Engineer: A phenylalanine sits in the middle of this site, on a helix lined with charged side chains and next to a strand. The target is the Na+-translocating membrane potential-generating system MpsC domain-containing protein of Capsulimonas corticalis, and the binder is a nanobody, numbered sequentially along its chain.

Target: MSNAMTRRKQWLELESAFRLTEFVKREFGLTPGEAHAELCGDDLKVHLTRALTPIGLIISQDAQGAEALRCVYSVLYKANRSAMESIVGRIAGAPARCRQMDIDLESANVTLCFQVDAVSSVHRE

Starting nanobody: QVQLVESGGGSAQPGGSLRLSCAVSGSGIDVLILGWFRQAPGKQRELVARIYRSDGTKNYADSVKGRFTISRDNGWNTVYLQSNSLKPEDSAVYYCNVWVVRRRTRIISEYWGQGTQVTVSS

Here is the predicted structure of the unmutated complex.
């Protein structure tokens, strides 16, 4: 892998982690303390840690509260999936599809999984 | 650990100026973004100005455009906010906000200063 391709991969990872952190703060009310993204082939996985507010943590300790939060986040995911795909697609310069958003209330971790279209990589042969 | 040291707050008359500074230190990190937010009593914290290391792009809140200027030192370890033509509406606690990446792990983190009060007399 060339130095330019390594820098592009690292830029995609860093910029996606930053912009998705800002996005979920605004649109989900989450508060990630740290973020990290890894691009493996066409798959971009974004990890947001310490993502729940103190009130979210309290609510999640109750079984009915946790179920209600999962429902809220499911609705917010459906409403925002296309916007998150657009964020990653603009950074990557290629279409992106969000395959999953996993919110683990016990660990307060969020994982976003995107497939980034390989068309741009092949086009650059 | 990352540390932020803010300075330059205080009192000003309408039409006056203040310069805020924030020094960022920490082992094994690179700064990605430097910025300022503010929060007036009873209001939500709002972005004032932000500068991106990647391309030098600067973003300003509409309420401060043309009056406030964000800048940084050559090493990207200190951010400044030159606040001119101050208005009573600019009274708030101003917070330094930085994003860093840890070189070894490539984990990004957001840090906030303790805040510095800016008061513009009416």
């Amino acid at each position: 892998m060339s130095n330019a391709m390594t820098r592009r991969k690292q830029w995609l990872e860093l910029e996606s982690a930053f912009r998705l952190t800002e996005f979920v703060k605004r649109e989900f009310g989450l508060t990630p303390g740290e973020a990290h993204a890894e691009l493996c082939g066409d798959d971009l996985k974004v990890h947001l840690t310490r993502a729940l507010t103190p009130i979210g943590l309290i609510i999640s300790q109750d079984a009915q509260g946790a179920e209600a939060l999962r429902c809220v986040y499911s609705v917010l995911y459906k409403a925002n999936r296309s916007a998150m795909e657009s964020i990653v697609g603009r950074i990557a310069g290629a279409p992106a599809r969000c395959r999953q958003m996993d919110i683990d209330l016990e660990s307060a971790n969020v994982t976003l999984c995107f497939q980034v279209d390989a068309v741009s990589s092949v086009h650059r042969e | 650990q990352v540390q932020l040291v803010e300075s330059g707050g205080g009192s000003a008359q309408p039409g006056g100026s203040l310069r805020l500074s924030c020094a960022v230190s920490g082992s094994g990190i690179d700064v990605l973004i430097l910025g300022w937010f503010r929060q007036a009593p009873g209001k939500q914290r709002e972005l004032v100005a932000r500068i991106y290391r990647s391309d030098g792009t600067k973003n300003y809140a509409d309420s401060v455009k043309g009056r406030f200027t964000i800048s940084r030192d050559n090493g990207w370890n200190t951010v400044y906010l030159q606040s001119n033509s101050l208005k009573p509406e600019d009274s708030a606690v101003y917070y330094c906000n930085v994003w860093v990446v840890r070189r070894r792990t490539r984990i990004i983190s957001e840090y906030w200063g303790q805040g510095t009060q800016v008061t513009v007399s009416s």

Analyst: That is the target's Phe18, touched by the binder's CDR1, CDR2 and CDR3 loops. Every structure and effect on binding here is computed, not measured.

Engineer: The first candidate is R106F/I108Q/S109R, in CDR3. Arg106 forms a salt bridge with target Glu13, and Ser109 grazes the strand. Ile108 packs against target Ala17, Phe18 and Ala35, with a backbone hydrogen bond to Ala35. Where does it land?

Analyst: Far below the starting sequence in predicted binding, with no reliable pose. Polar glutamine may suit that hydrophobic patch poorly, but the changes can't be separated.

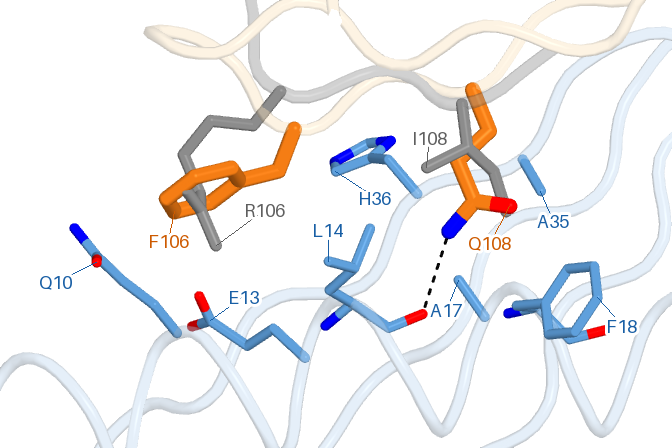
I108Q and R106F near target Glu13, Phe18 and Ala35, with old side chains gray, new ones orange and target residues blue. Dashes in these pictures mark polar contacts in a single prediction; the text goes by what most predictions agree on, which may be fewer bonds.

Engineer: What does R50N/T105H/S109N do? Binder Arg50, in CDR2, pairs with target Glu22, while Thr105 and Ser109 only brush the strand.

Analyst: It sharply impairs predicted binding, and the placement becomes uncertain. Losing the salt bridge is one plausible cause.

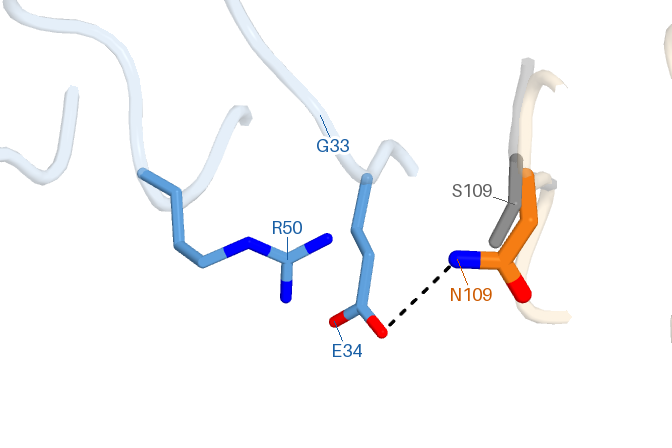
S109N beside the target's Gly33, Glu34 and Arg50.

Engineer: Does binding rise with I33M/T57V? Ile33, in CDR1, rests on target Phe18, and Thr57, in CDR2, has no lasting contact.

Analyst: Yes, predicted binding rises, and this becomes the parent sequence, the base for further changes. Met33 stays on Phe18, and binder Leu32 joins it. Binder Tyr52 gains packing on target Arg19 and a hydrogen bond to Glu22. Binder Ile107 leaves target His36, and binder Glu110 no longer crowds the like-charged Glu22. Flexible methionine may let the loops settle better, though neither change is isolated.

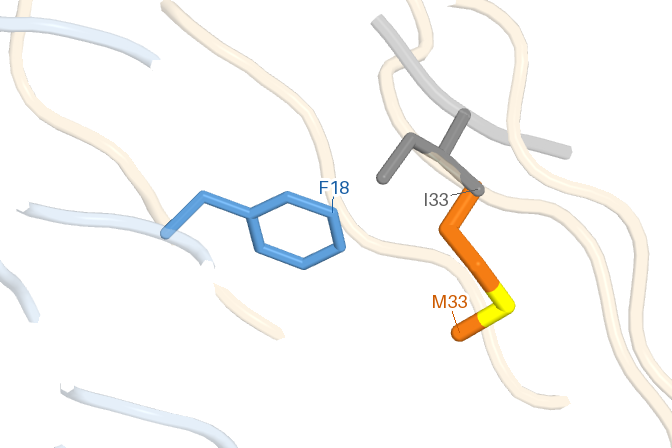
I33M against target Phe18.

Engineer: In I107S/S109N, Ile107 starts against target Glu34, and Ser109 skims Gly33 and Glu34. How does it compare with the parent sequence?

Analyst: Its predicted binding is weaker. Ser107 still touches Glu34 and Asn109 hydrogen-bonds to the Gly33 backbone, but binder Ile108 loses its packing on target Ala35. The new bond may not repay a looser fit along the strand.

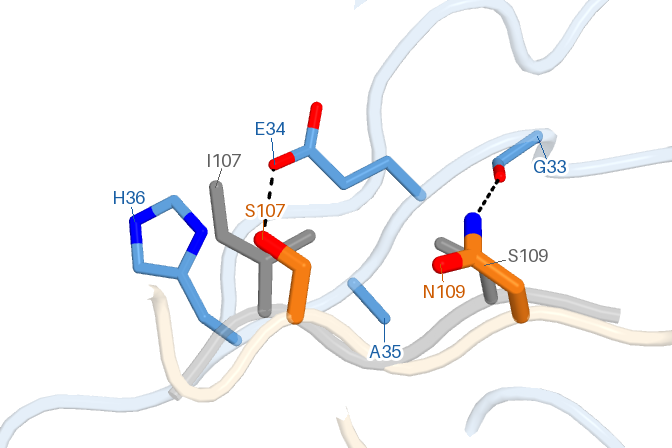
I107S and S109N along target Gly33 to His36.

Engineer: Explain the effect of Y52K/I108T/S109D. Tyr52 lies on target Phe18, Arg19 and Glu22, Ile108 covers Leu14, Ala17, Phe18 and Ala35, and Ser109 hardly touches anything.

Analyst: Modelled binding suffers badly, and no dependable pose emerges. Two residues covering Phe18 become more polar together, which probably weakens the hydrophobic core.

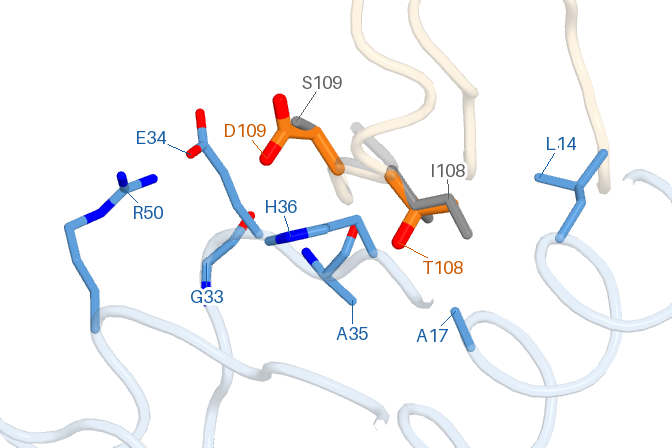
I108T and S109D, laid onto the parent sequence's pose, near target Leu14, Ala17 and Gly33 to His36.

Engineer: Is binding stronger after L32D/Y52F? Leu32 contacts target Leu14 and Phe18, and Tyr52 hydrogen-bonds to target Glu22.

Analyst: No, it is predicted to fall steeply, with no trustworthy pose. Aspartate brings charge to a greasy surface, and phenylalanine lacks tyrosine's hydroxyl. Either could be costly.

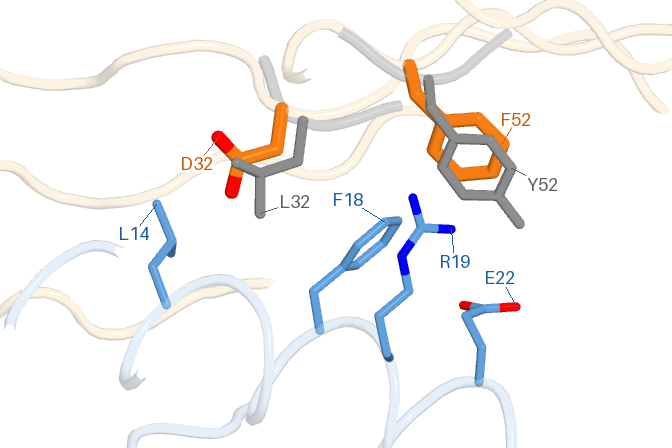
Y52F and L32D near target Leu14, Phe18, Arg19 and Glu22.

Engineer: Where does L32M/S54Y/R106K land? Leu32 lies on target Leu14 and Phe18. Ser54, in CDR2, touches target Trp11 and hydrogen-bonds to Glu15. Arg106 now packs against target Gln10 and bonds to its backbone.

Analyst: Below the parent sequence, as computed. Met32 keeps both contacts, Tyr54 keeps only Trp11, and Lys106 moves to Leu14. Binder Asp55 also loses a salt bridge with target Arg19. Lysine keeps the charge but may not reproduce arginine's hydrogen bonding.

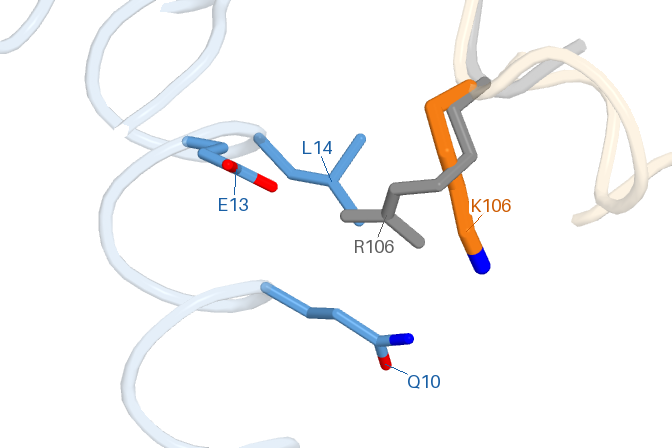
R106K near target Gln10, Glu13 and Leu14.

Engineer: What about Y52D/R106F/S109I? Tyr52 spans target Phe18, Arg19 and Glu22, Arg106 holds target Gln10, and Ser109 skirts the strand.

Analyst: It greatly impairs predicted binding. Asp52 pairs with Arg19 and binder Ser54 switches to it from target Glu15, while binder Asp55 loses it. Phe106 touches Gln10 without a hydrogen bond, and Ile109 adds little. A salt bridge seems a poor substitute for the tyrosine's broad packing.

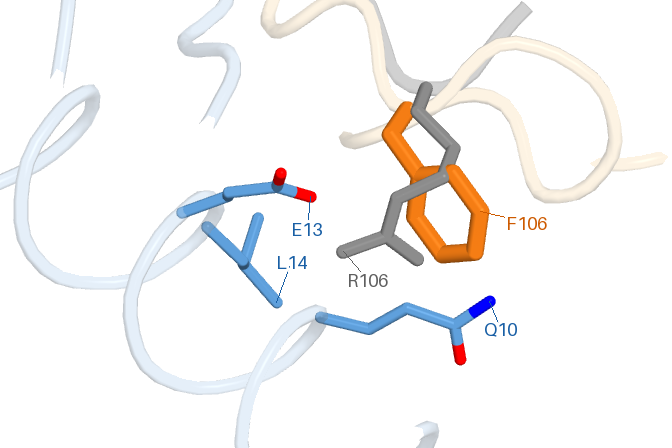
R106F beside target Gln10, Glu13 and Leu14.

Engineer: Does Y52K/I107D raise binding? It replaces the tyrosine on target Phe18, Arg19 and Glu22, and the isoleucine on target Glu34.

Analyst: No, predicted binding drops. Lys52 pairs with target Glu15 but sits near positive Arg19, and Asp107 bonds to target His36 but sits near negative Glu34. Binder Trp99 gains Glu22, while Leu32 leaves Phe18 and Ser54 and Asp55 lose their polar links. Repulsion and thinner cover on Phe18 probably outweigh the gains.

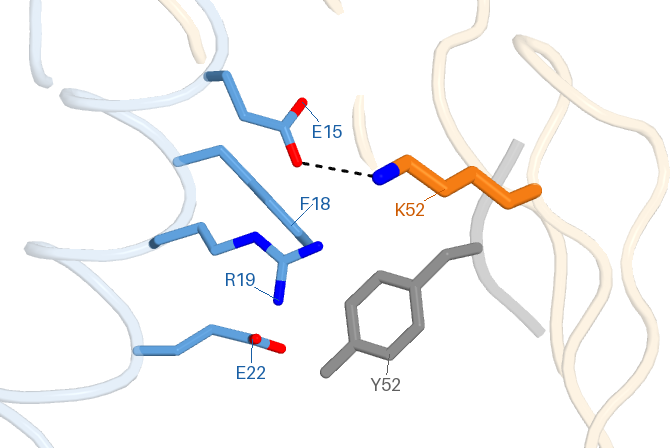
Y52K among target Glu15, Phe18, Arg19 and Glu22.

Engineer: How does R106S/I108M rank? Arg106 bonds to the target's Gln10 backbone, and Ile108 sits between the helix and Ala35.

Analyst: Far below the parent sequence in the predictions. Met108 keeps the isoleucine's contacts and binder Ile107 regains target His36, but Ser106 leaves Gln10 and binder Leu32 loses Phe18. That points tentatively to the missing arginine.

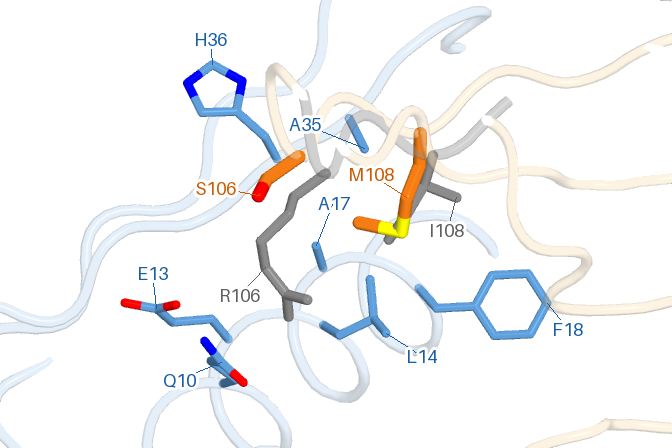
I108M and R106S near target Gln10, Leu14, Phe18 and Ala35.

Engineer: What does V57K/I108V do? Val57 has no steady partner, and Ile108 touches target Leu14, Ala17, Phe18 and Ala35.

Analyst: It leaves predicted binding about the same, so the parent sequence stays. Lys57 finds no partner either. Val108 gives up Leu14 and Ala17 but keeps Phe18, Ala35 and the backbone bond, which may be what matters. Binder Ser54 and Asp55 lose their links to target Glu15 and Arg19, suggesting those are dispensable.

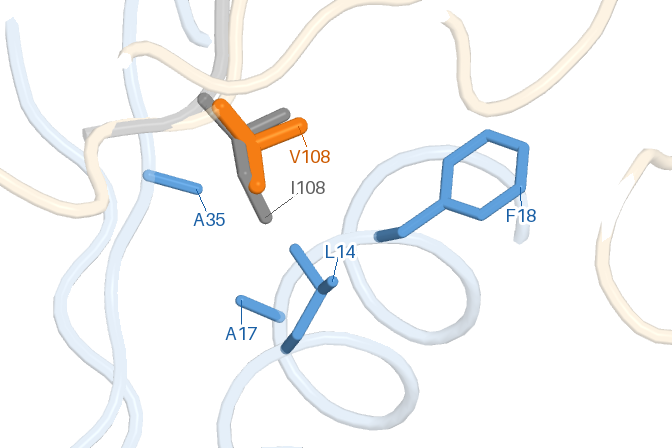
I108V among target Leu14, Ala17, Phe18 and Ala35.

Engineer: Does binding rise with R50A/Y52Q/D55S? In CDR2, Arg50 and Tyr52 both bond to target Glu22, and Asp55 pairs with target Arg19.

Analyst: No, computed binding falls a long way. Ala50 and Ser55 make no steady contact, and Gln52 only hydrogen-bonds to Arg19. Binder Glu110 gains a backbone bond to target Gly33, apparently too little to offset losing both links to Glu22 and the ring on Phe18.

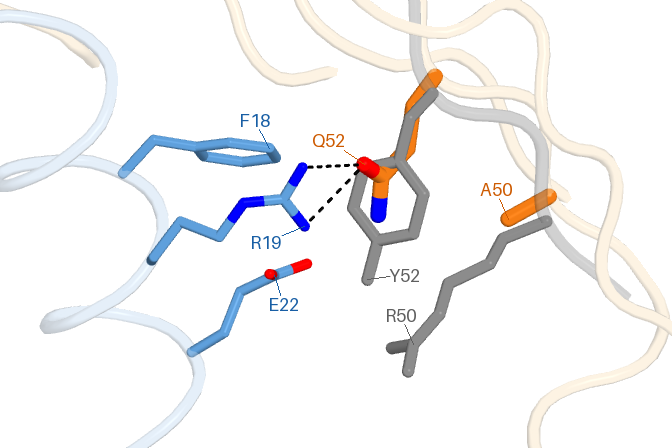
Y52Q and R50A near target Phe18, Arg19 and Glu22.

Engineer: Where does S54A/I107R/I108V land? Ser54 touches target Trp11 and Glu15, Ile107 leans on Glu34, and Ile108 reaches from Leu14 to Ala35.

Analyst: Above the parent sequence in predicted binding, so it takes over. Arg107 packs on target Glu34 and His36, with a salt bridge to the first and a hydrogen bond to the second. Ala54 keeps Trp11, and Val108 keeps Phe18 and Ala35. Binder Trp99 gains target Glu22, while Asp55 loses its salt bridge. Arginine's length and charge suit this acidic spot, making it the likeliest contributor.

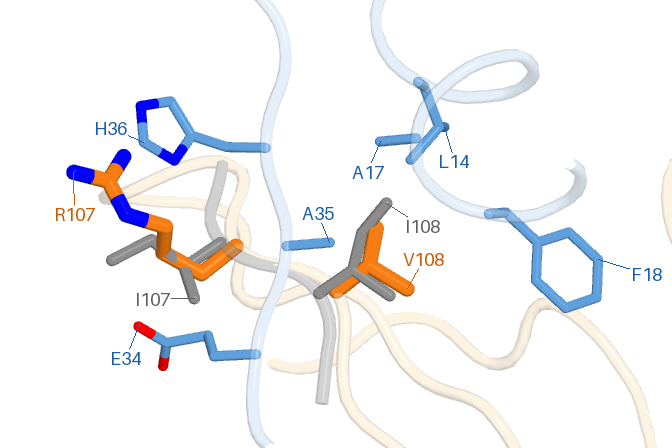
I108V and I107R near target Phe18, Glu34, Ala35 and His36.

Engineer: Explain what R107I/V108I does. Arg107 holds target Glu34 and His36, and Val108 touches Phe18 and Ala35.

Analyst: It impairs predicted binding. Ile107 merely packs on Glu34, and binder Trp99 leaves target Glu22, although Ile108 regains Leu14 and Ala17 and Asp55 recovers its salt bridge. Ala54 is still present, so it alone can't explain the earlier gain. Since valine looked neutral alongside V57K, the evidence leans toward Arg107.

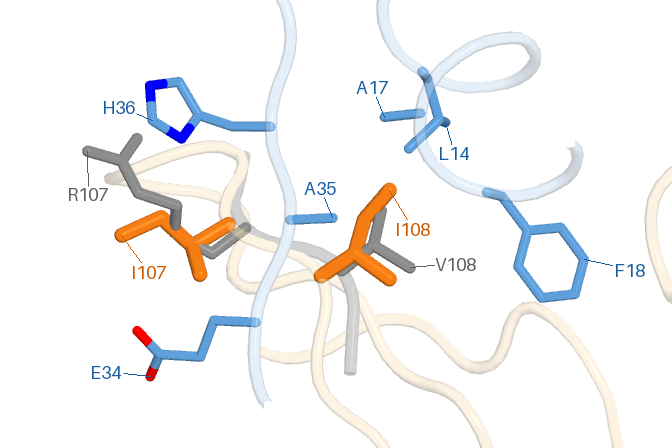
V108I and R107I near target Leu14, Phe18, Glu34 and His36.

Engineer: Does Y52F/D55G/R106Y strengthen binding? Tyr52 hydrogen-bonds to target Glu22, Asp55 just brushes Arg19, and Arg106 holds both Gln10 and Glu13.

Analyst: No, the expected binding is far weaker. Phe52 keeps Phe18 and Arg19 but loses Glu22, and Gly55 has no partner. Tyr106 bonds to Gln10 without the Glu13 salt bridge. Releasing both glutamates probably explains much of it.

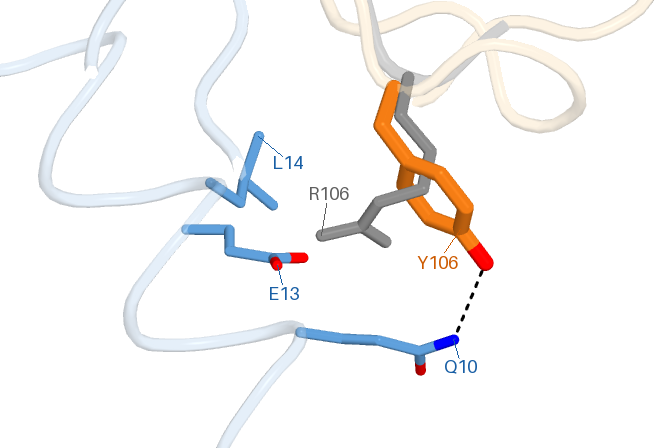
R106Y near target Gln10, Glu13 and Leu14.

Engineer: Where does R50F/Y52R/V101I fall? Arg50 pairs with target Glu22, Tyr52 covers Phe18, Arg19 and Glu22, and Val101, in CDR3, touches Leu14.

Analyst: Far below the parent sequence in predicted binding, with the pose unresolved. Phenylalanine can't form the salt bridge, and arginine at 52 might repel target Arg19, but no contacts are available to confirm either idea.

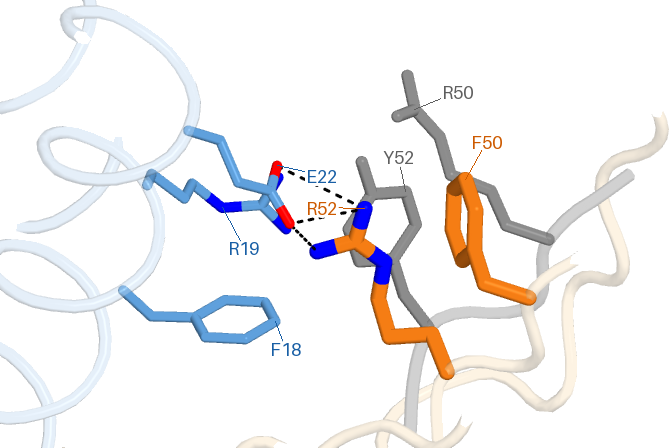
Y52R and R50F near target Phe18, Arg19 and Glu22.

Engineer: Which design is best overall?

Analyst: The one carrying I33M/S54A/T57V/I107R/I108V. Its interface is modelled with confidence, and it is predicted to bind far better than the start.

Final nanobody: QVQLVESGGGSAQPGGSLRLSCAVSGSGIDVLMLGWFRQAPGKQRELVARIYRADGVKNYADSVKGRFTISRDNGWNTVYLQSNSLKPEDSAVYYCNVWVVRRRTRRVSEYWGQGTQVTVSS

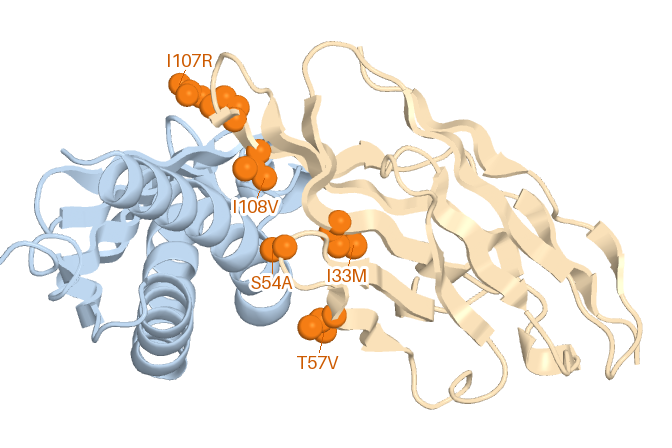
The whole final complex, target pale blue and binder pale orange, with side chains that differ from the start as orange spheres.

Engineer: What does this target want from a binder?

Analyst: The predictions favor hydrophobic cover over target Phe18, from binder Leu32, Met33, Tyr52, Trp99 and Val108, with Val101 on target Leu14. Position 108 takes valine or isoleucine and bonds through its backbone to target Ala35. Around that core, they favor complementary polar groups: binder Arg50 and the Tyr52 hydroxyl for target Glu22, Arg106 for Gln10 and Glu13, Arg107 for Glu34 and His36, and Glu110 for Lys25. Binder positions 54 and 57 seem more tolerant.

They disfavor polar replacements on Phe18, an acid beside Glu34, and giving up binder Arg50, Tyr52 or Arg106. Changes always came in groups, so each single-position preference remains an inference.